# Mutating a minibinder against a DUF952 domain-containing protein

The surface this binder covers on its target, a DUF952 domain-containing protein, is a mix of helices, strands and loops, with charged side chains set among hydrophobic and aromatic ones. The 79-residue minibinder meets it mainly with its third helix, helped by its first. All structures and binding effects here are computed rather than measured, so they may be mistaken.

Target sequence: MSESRRVPERAGGAPAERIYHLTTPGEWAAATAEGAYRFSTRDRTLEEVGFVHCGHREQVLEVAERLYADSAELVLLVIDPGRLGSRVREENLEGGTELYPHVYGPLDLAAVTEAIPIRRESSGPFRLPADL

Starting binder: QSLRELIRRYFREEARLFRGVSEEDLEEFERNFLRYFLRNVLPEYGSSSFGDDEEFQREFRRRFYYFMWDFLLRVPRRQ

Predicted structure:
């Protein structure tokens, strides 16, 4: 009877309310090497911006198209907010009506349940995985 | 010199992200951000303001990014 399984380790069993973040392959590689994700959005660091700009599933493609129009490849981080050590606020700081989850601190790598490469095909739009 | 000139320098530094945004919308960003900063951020430091120019510029730039991402996700683009 060797089963001393840790229940908190059960990845993918978190609530359906995931949040998402778009990053670059280079930023993600650096984060995995350092052991924490300390970037924000579009070549800016967490220290420069103060939060990681995240989104809900239905917001991901518009963020990709509006903020990463000149990119051919991104990495979509799937995040379990219950595993984050940092505060998450649902807000729009500019005063718009659409709210985004902002994470006020680094993304703990344990909270990143998937890191999914996404690419635009030719000069077409980005596509999410069918089972996302 | 002025806070407006500092914001316009940031627009130039982030020109790729602001491409296709009308001058009218950039001016609106400018007004709304200055209003936000002067009303909500500067008073937190009292009458002594920031301790030095470097600290002020760091905080001003950080708050600029607070506005920028949410603005860019809603603003019309001419491309």

Each variant is built on and compared with the current lead, initially the starting binder.

1. What does R61Y + V75I do? It is predicted to bind worse. In the current lead, binder Arg61 sits near the target's like-charged Arg44, and the backbone of binder Val75 hydrogen-bonds to target Arg66. Removing a repulsion sounds helpful, but the model cannot place this variant reliably, so contacts cannot explain the result.

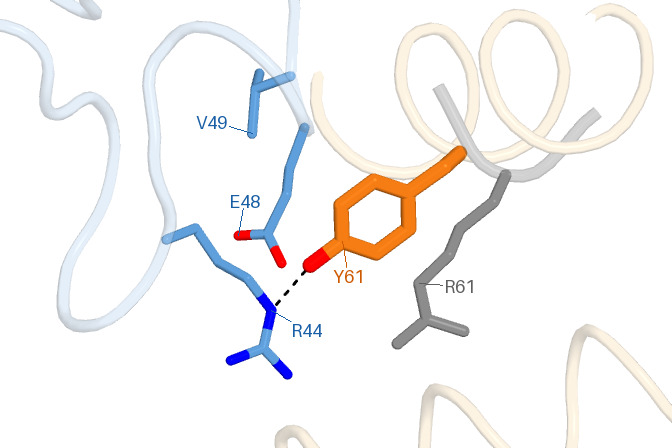
R61Y near target Arg44, Glu48 and Val49, with the old side chain gray, the new one orange and target residues blue. Only one of the repeated predictions is pictured each time, with dashes for its possible hydrogen bonds; the discussion ignores those that don't recur across predictions.

2. How does R62K + D70H fare? Predicted affinity is higher, and this becomes the current lead. In the binder's third helix, Lys62 gives up arginine's hydrogen bond to the target's Glu47 backbone, but keeps touching Val49 and reaches Gly50. Binder Asp70 hydrogen-bonds to target His53 and the Leu93 backbone; His70 instead bonds to Asn92 and His102 and rests against Tyr100. A ring that can hydrogen-bond may suit this polar, aromatic patch, though either mutation could supply the gain.

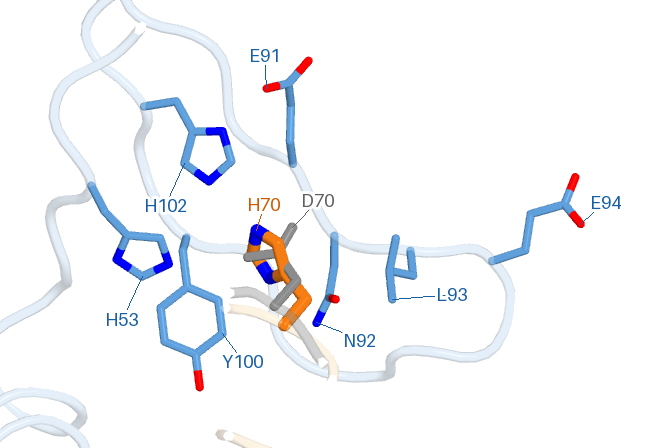
D70H with target His53, Asn92, Tyr100 and His102.

3. What about F67R? The mutation is predicted to be deleterious. Binder Phe67, on the third helix, lies against target Leu93, and with arginine no dependable pose emerges. A charged group is probably a poor substitute for a hydrophobic ring beside that leucine.

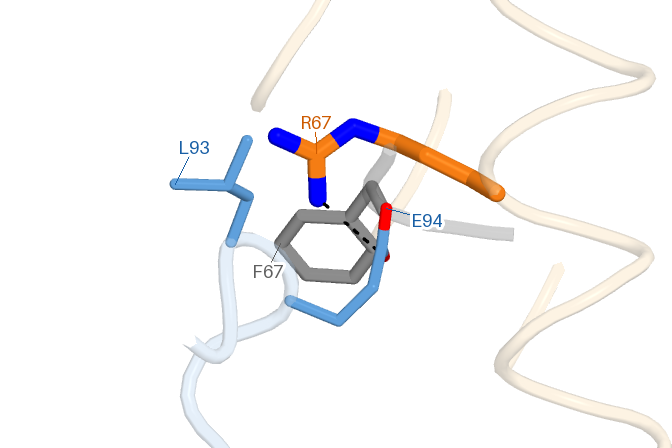
F67R beside target Leu93 and Glu94.

4. What happens with R61N + H70Y? By the model, the variant is far less likely to bind, and its placement is uncertain. In the current lead, binder Arg61 touches target Glu48, while His70 hydrogen-bonds to target Asn92 and His102. Tyrosine may be too large for histidine's space, but the loss of arginine could also matter.

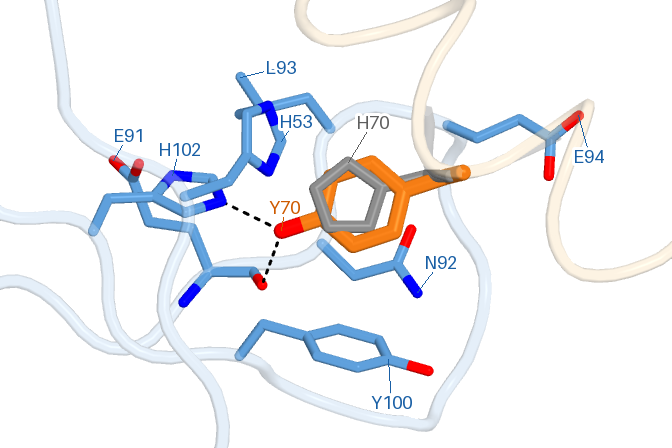
H70Y among target His53, Asn92, Tyr100 and His102.

5. How does E13A + L73Y compare? It is predicted to bind much worse, with no trustworthy pose. Binder Glu13, on the first helix, only grazes target Arg44, whereas Leu73, late in the third, nestles among target Val63, Arg66, Leu67 and Tyr100. Crowding that pocket with tyrosine is a plausible cause, although the pair does not isolate it.

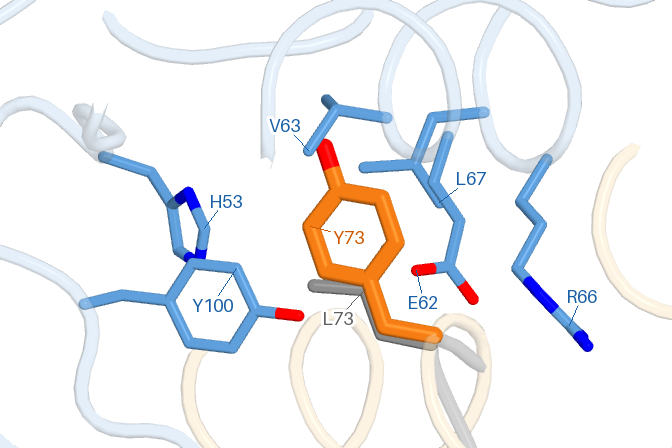
L73Y near target Val63, Arg66, Leu67 and Tyr100, with the variant overlaid on the earlier design's pose.

6. What is the effect of R58K + Y66Q? Predicted affinity is much higher, making this the current lead. Binder position 58 has no lasting target contact with either side chain. Binder Tyr66 spreads across target Phe51, Glu91, Asn92, Leu93 and His102, hydrogen-bonding to the Asn92 backbone. Gln66 still touches Phe51 and Leu93, but leans on Val49 and bonds to its backbone. A slimmer side chain with a well-placed amide may fit better here, though Y66Q is not tested alone.

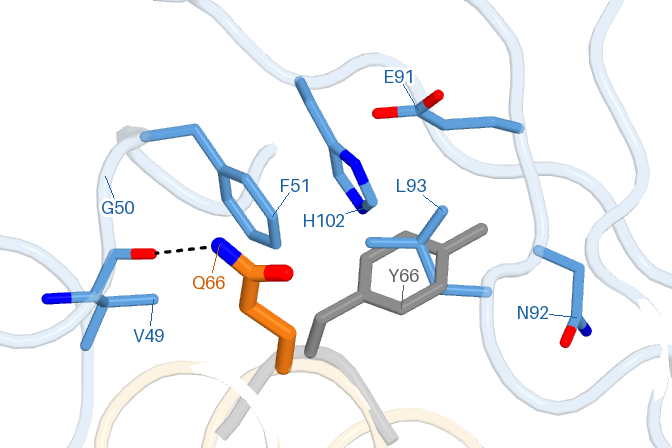
Y66Q with target Val49, Phe51, Asn92 and Leu93.

7. What comes of R16H + Y65D? The pair is predicted to be strongly deleterious. Binder Arg16 forms a salt bridge with the target's Asp70, despite lying near Arg42, while His16 makes no persistent contact. Binder Tyr65 hydrogen-bonds to target Arg44 and covers it and Val49. Asp65 gains a salt bridge to Arg44 but leaves Val49, and binder Leu17 also comes off target Arg42. The new charge pair apparently cannot repay these losses.

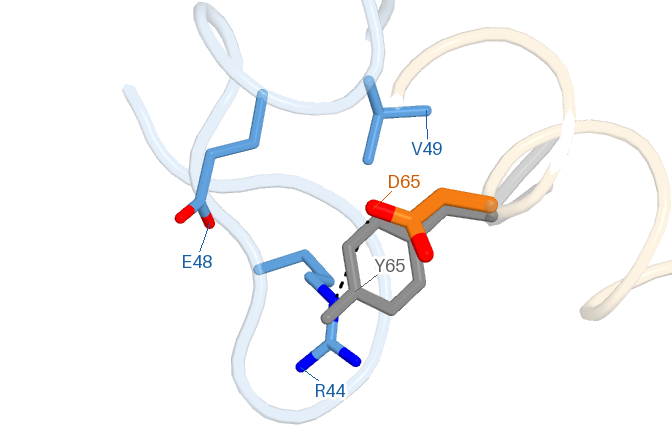
Y65D beside target Arg44, Glu48 and Val49.

8. Where does L17S + H70L land? It is predicted to bind far worse, and the binder shifts on the target. Binder Leu17 rests on target Arg42, a contact the small, polar serine does not hold. Binder Leu70 keeps histidine's contacts with target Asn92, Leu93 and Tyr100 and adds His53, but its side chain cannot hydrogen-bond to His102. Either loss could contribute.

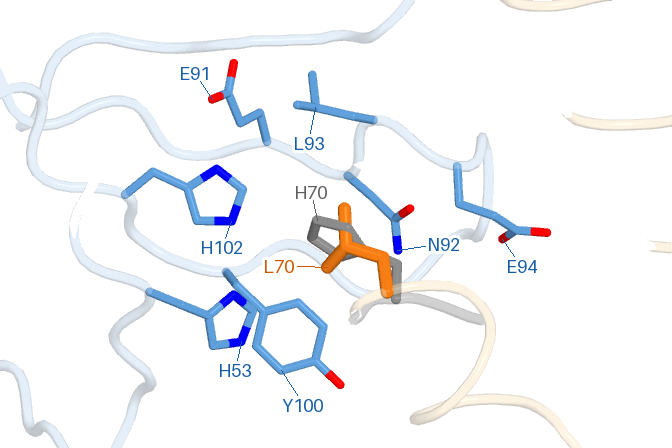
H70L with target His53, Asn92, Leu93, Tyr100 and His102.

9. What does W69I do? It is predicted to bind better and becomes the current lead. Binder Trp69, in the third helix, spans target Thr41, Arg42, Arg44, His53 and Leu67. Ile69 keeps Thr41 and His53, gives up the others and adds Val49. This single mutation shows that a broader footprint need not be favored; a compact hydrophobic group may simply let the helix settle more comfortably.

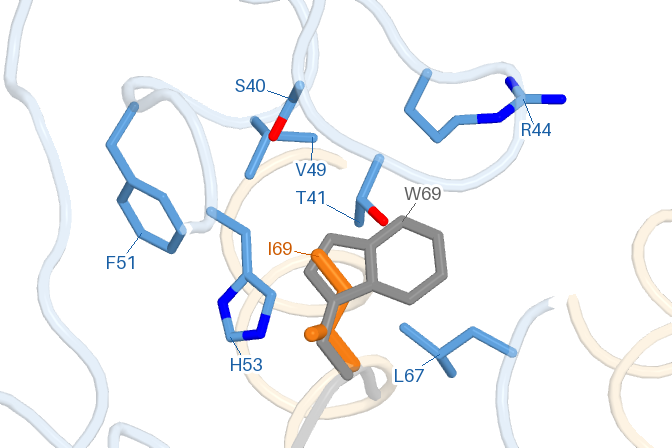
W69I among target Thr41, Arg44, Val49, His53 and Leu67.

10. How about S47G + R77K? The pair is predicted to be neutral, so the current lead stays. Binder loop position 47 has no regular contact with the target, as serine or glycine. In the binder's tail, Arg77 hydrogen-bonds to the backbone of target Arg66, which Lys77 only brushes. That bond seems to add little.

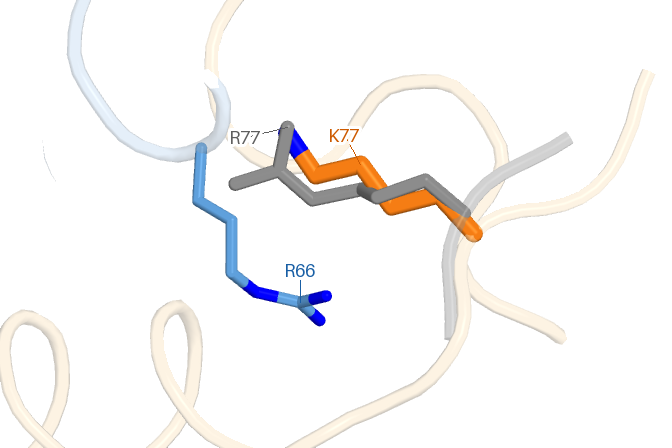
R77K beside target Arg66.

11. What follows from L17M + P76S? Predicted affinity is lower. Binder Met17 keeps leucine's contact with target Arg42 and also reaches Leu67 and Arg66. Binder Ser76 presses on target Arg66, which proline only skims, yet binder Leu73, Val75 and Arg77 all lose their hydrogen bonds to that residue. Replacing a rigid proline may disturb the backbone that presents those bonds.

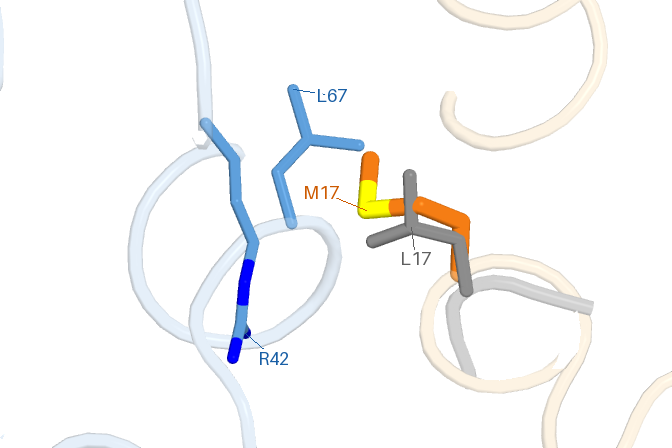
L17M with target Arg42 and Leu67.

12. What about L73K? By the model, it is much less likely to bind, and no reliable pose is found. Lysine would bring a positive charge into binder Leu73's largely hydrophobic pocket, right beside target Arg66. Together with the L73Y variant, this suggests the pocket needs a nonpolar side chain of about leucine's size.

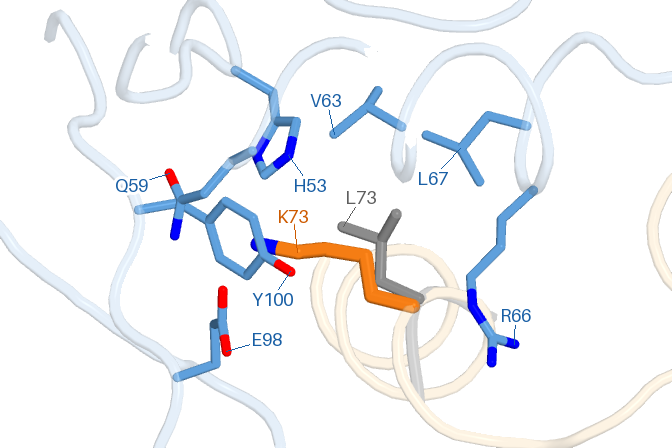
L73K near target Val63, Arg66, Leu67 and Tyr100, with the variant overlaid on the earlier design's pose.

13. What does R77K do alone? Predicted affinity is essentially unchanged, and the mutation is not kept. The binder's tail again trades a hydrogen bond to the target's Arg66 backbone for a glancing touch, supporting the idea that this bond is dispensable.

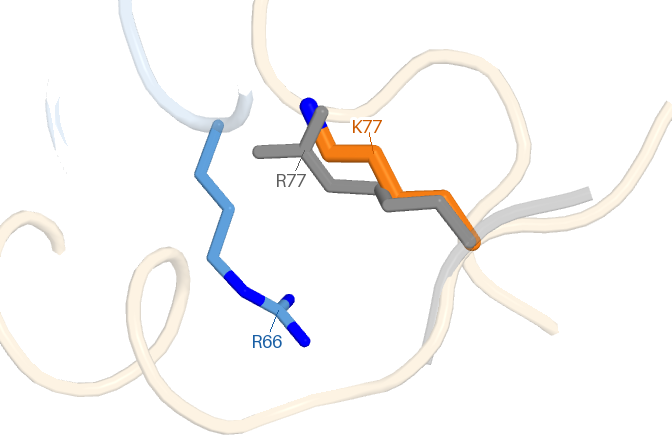
R77K next to target Arg66.

14. How does F50D fare? It is predicted to be neutral and is not carried forward. Neither side chain at this binder loop position engages the target consistently, which probably explains why such a large chemical change matters so little.

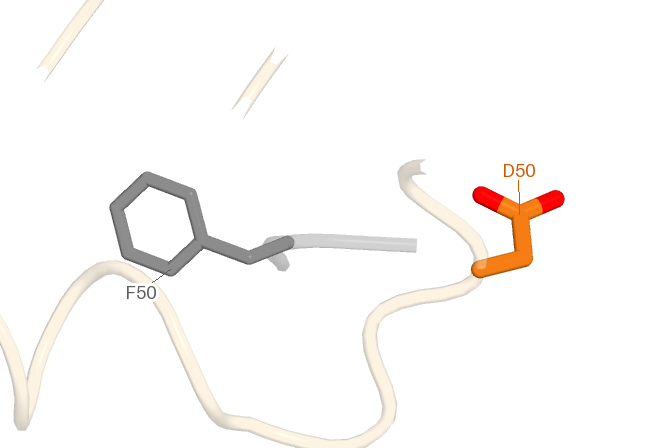
F50D, with the old binder overlaid on the new pose and no target residue near enough to draw.

15. What is the effect of P76L? The variant is predicted to bind worse. Binder Leu76 goes beyond proline's light touch, lying against target Arg66 and bonding to it through its own backbone. However, binder Leu72, Val75 and Arg77 lose their hydrogen bonds to Arg66. As with serine, a closer local contact accompanies a disrupted network, suggesting that proline's job is to shape the tail.

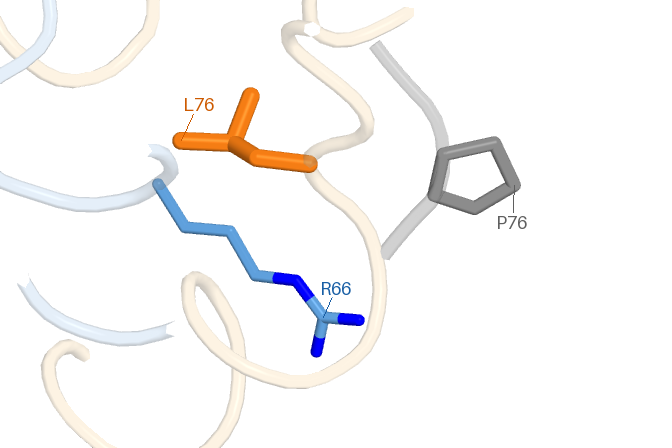
P76L beside target Arg66.

16. How does L17M + N40K compare? It is predicted to bind about as well, leaving the current lead in place. Binder Met17 rests on target Arg42 as leucine does, and position 40, on the binder's second helix, makes no sustained target contact either way. Methionine thus appears tolerated, pointing toward P76S as the likelier problem in variant 11.

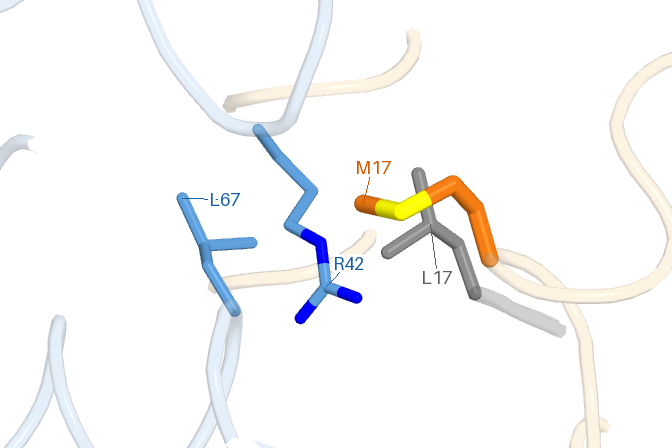
L17M near target Arg42 and Leu67.

17. What happens with R74Q? The mutation is predicted to be deleterious. Binder Arg74, at the end of the third helix, forms a salt bridge with target Glu94. Uncharged Gln74 makes only faint contacts with Glu94 and nearby residues, and binder Phe71 also loses touch with Glu94. The charge pair probably helps hold down this part of the helix.

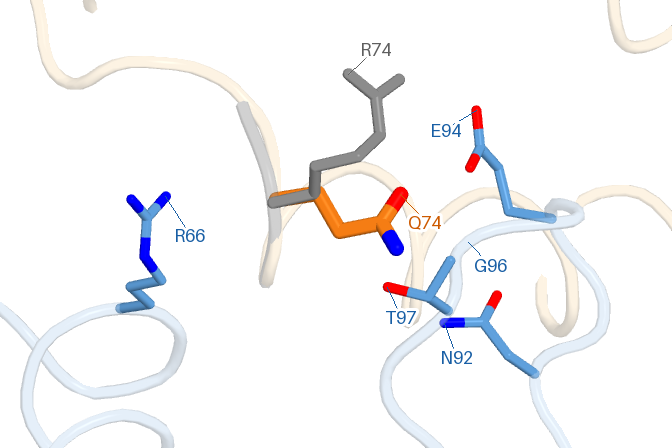
R74Q with target Arg66, Asn92, Glu94, Gly96 and Thr97.

The best design overall is variant 9, carrying R58K + R62K + Y66Q + W69I + D70H. It is predicted to bind far better than the starting binder, with a confidently modelled interface.

Final binder: QSLRELIRRYFREEARLFRGVSEEDLEEFERNFLRYFLRNVLPEYGSSSFGDDEEFQKEFRKRFYQFMIHFLLRVPRRQ

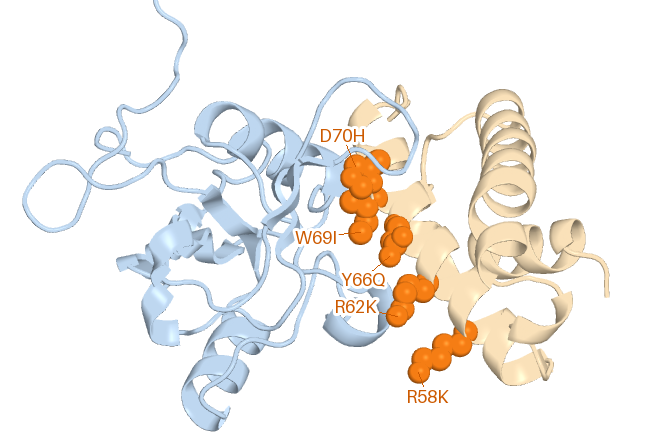
The whole final complex, with the target pale blue, the binder pale orange and side chains that differ from the start as orange spheres.

What does this target want from a binder? The predictions favor an interface carried by the third helix. The clearest preferences, from single mutations, are for compact hydrophobic Ile69 against target Thr41, Val49 and His53; Leu73 in the pocket of target Val63, Arg66, Leu67 and Tyr100; a hydrophobic ring at binder position 67; and positive Arg74 opposite target Glu94. Binder Pro76 is favored too, probably because it positions neighboring backbone groups to bond with target Arg66.

Paired mutations give less certain support to binder Gln66 bonding to the target's Val49 backbone, His70 bonding to target His102, and Tyr65 covering target Arg44. On the first helix, they favor Arg16 near target Asp70 and leucine or methionine at position 17 against target Arg42. Binder positions 40, 47, 50 and 77 tolerate the changes tried.

The predictions argue against a positive charge at binder position 67 or 73, tryptophan's bulk at 69, losing the charge at 74, and replacing Pro76 for a closer local contact. Tyrosine at 70 or 73 also looks risky.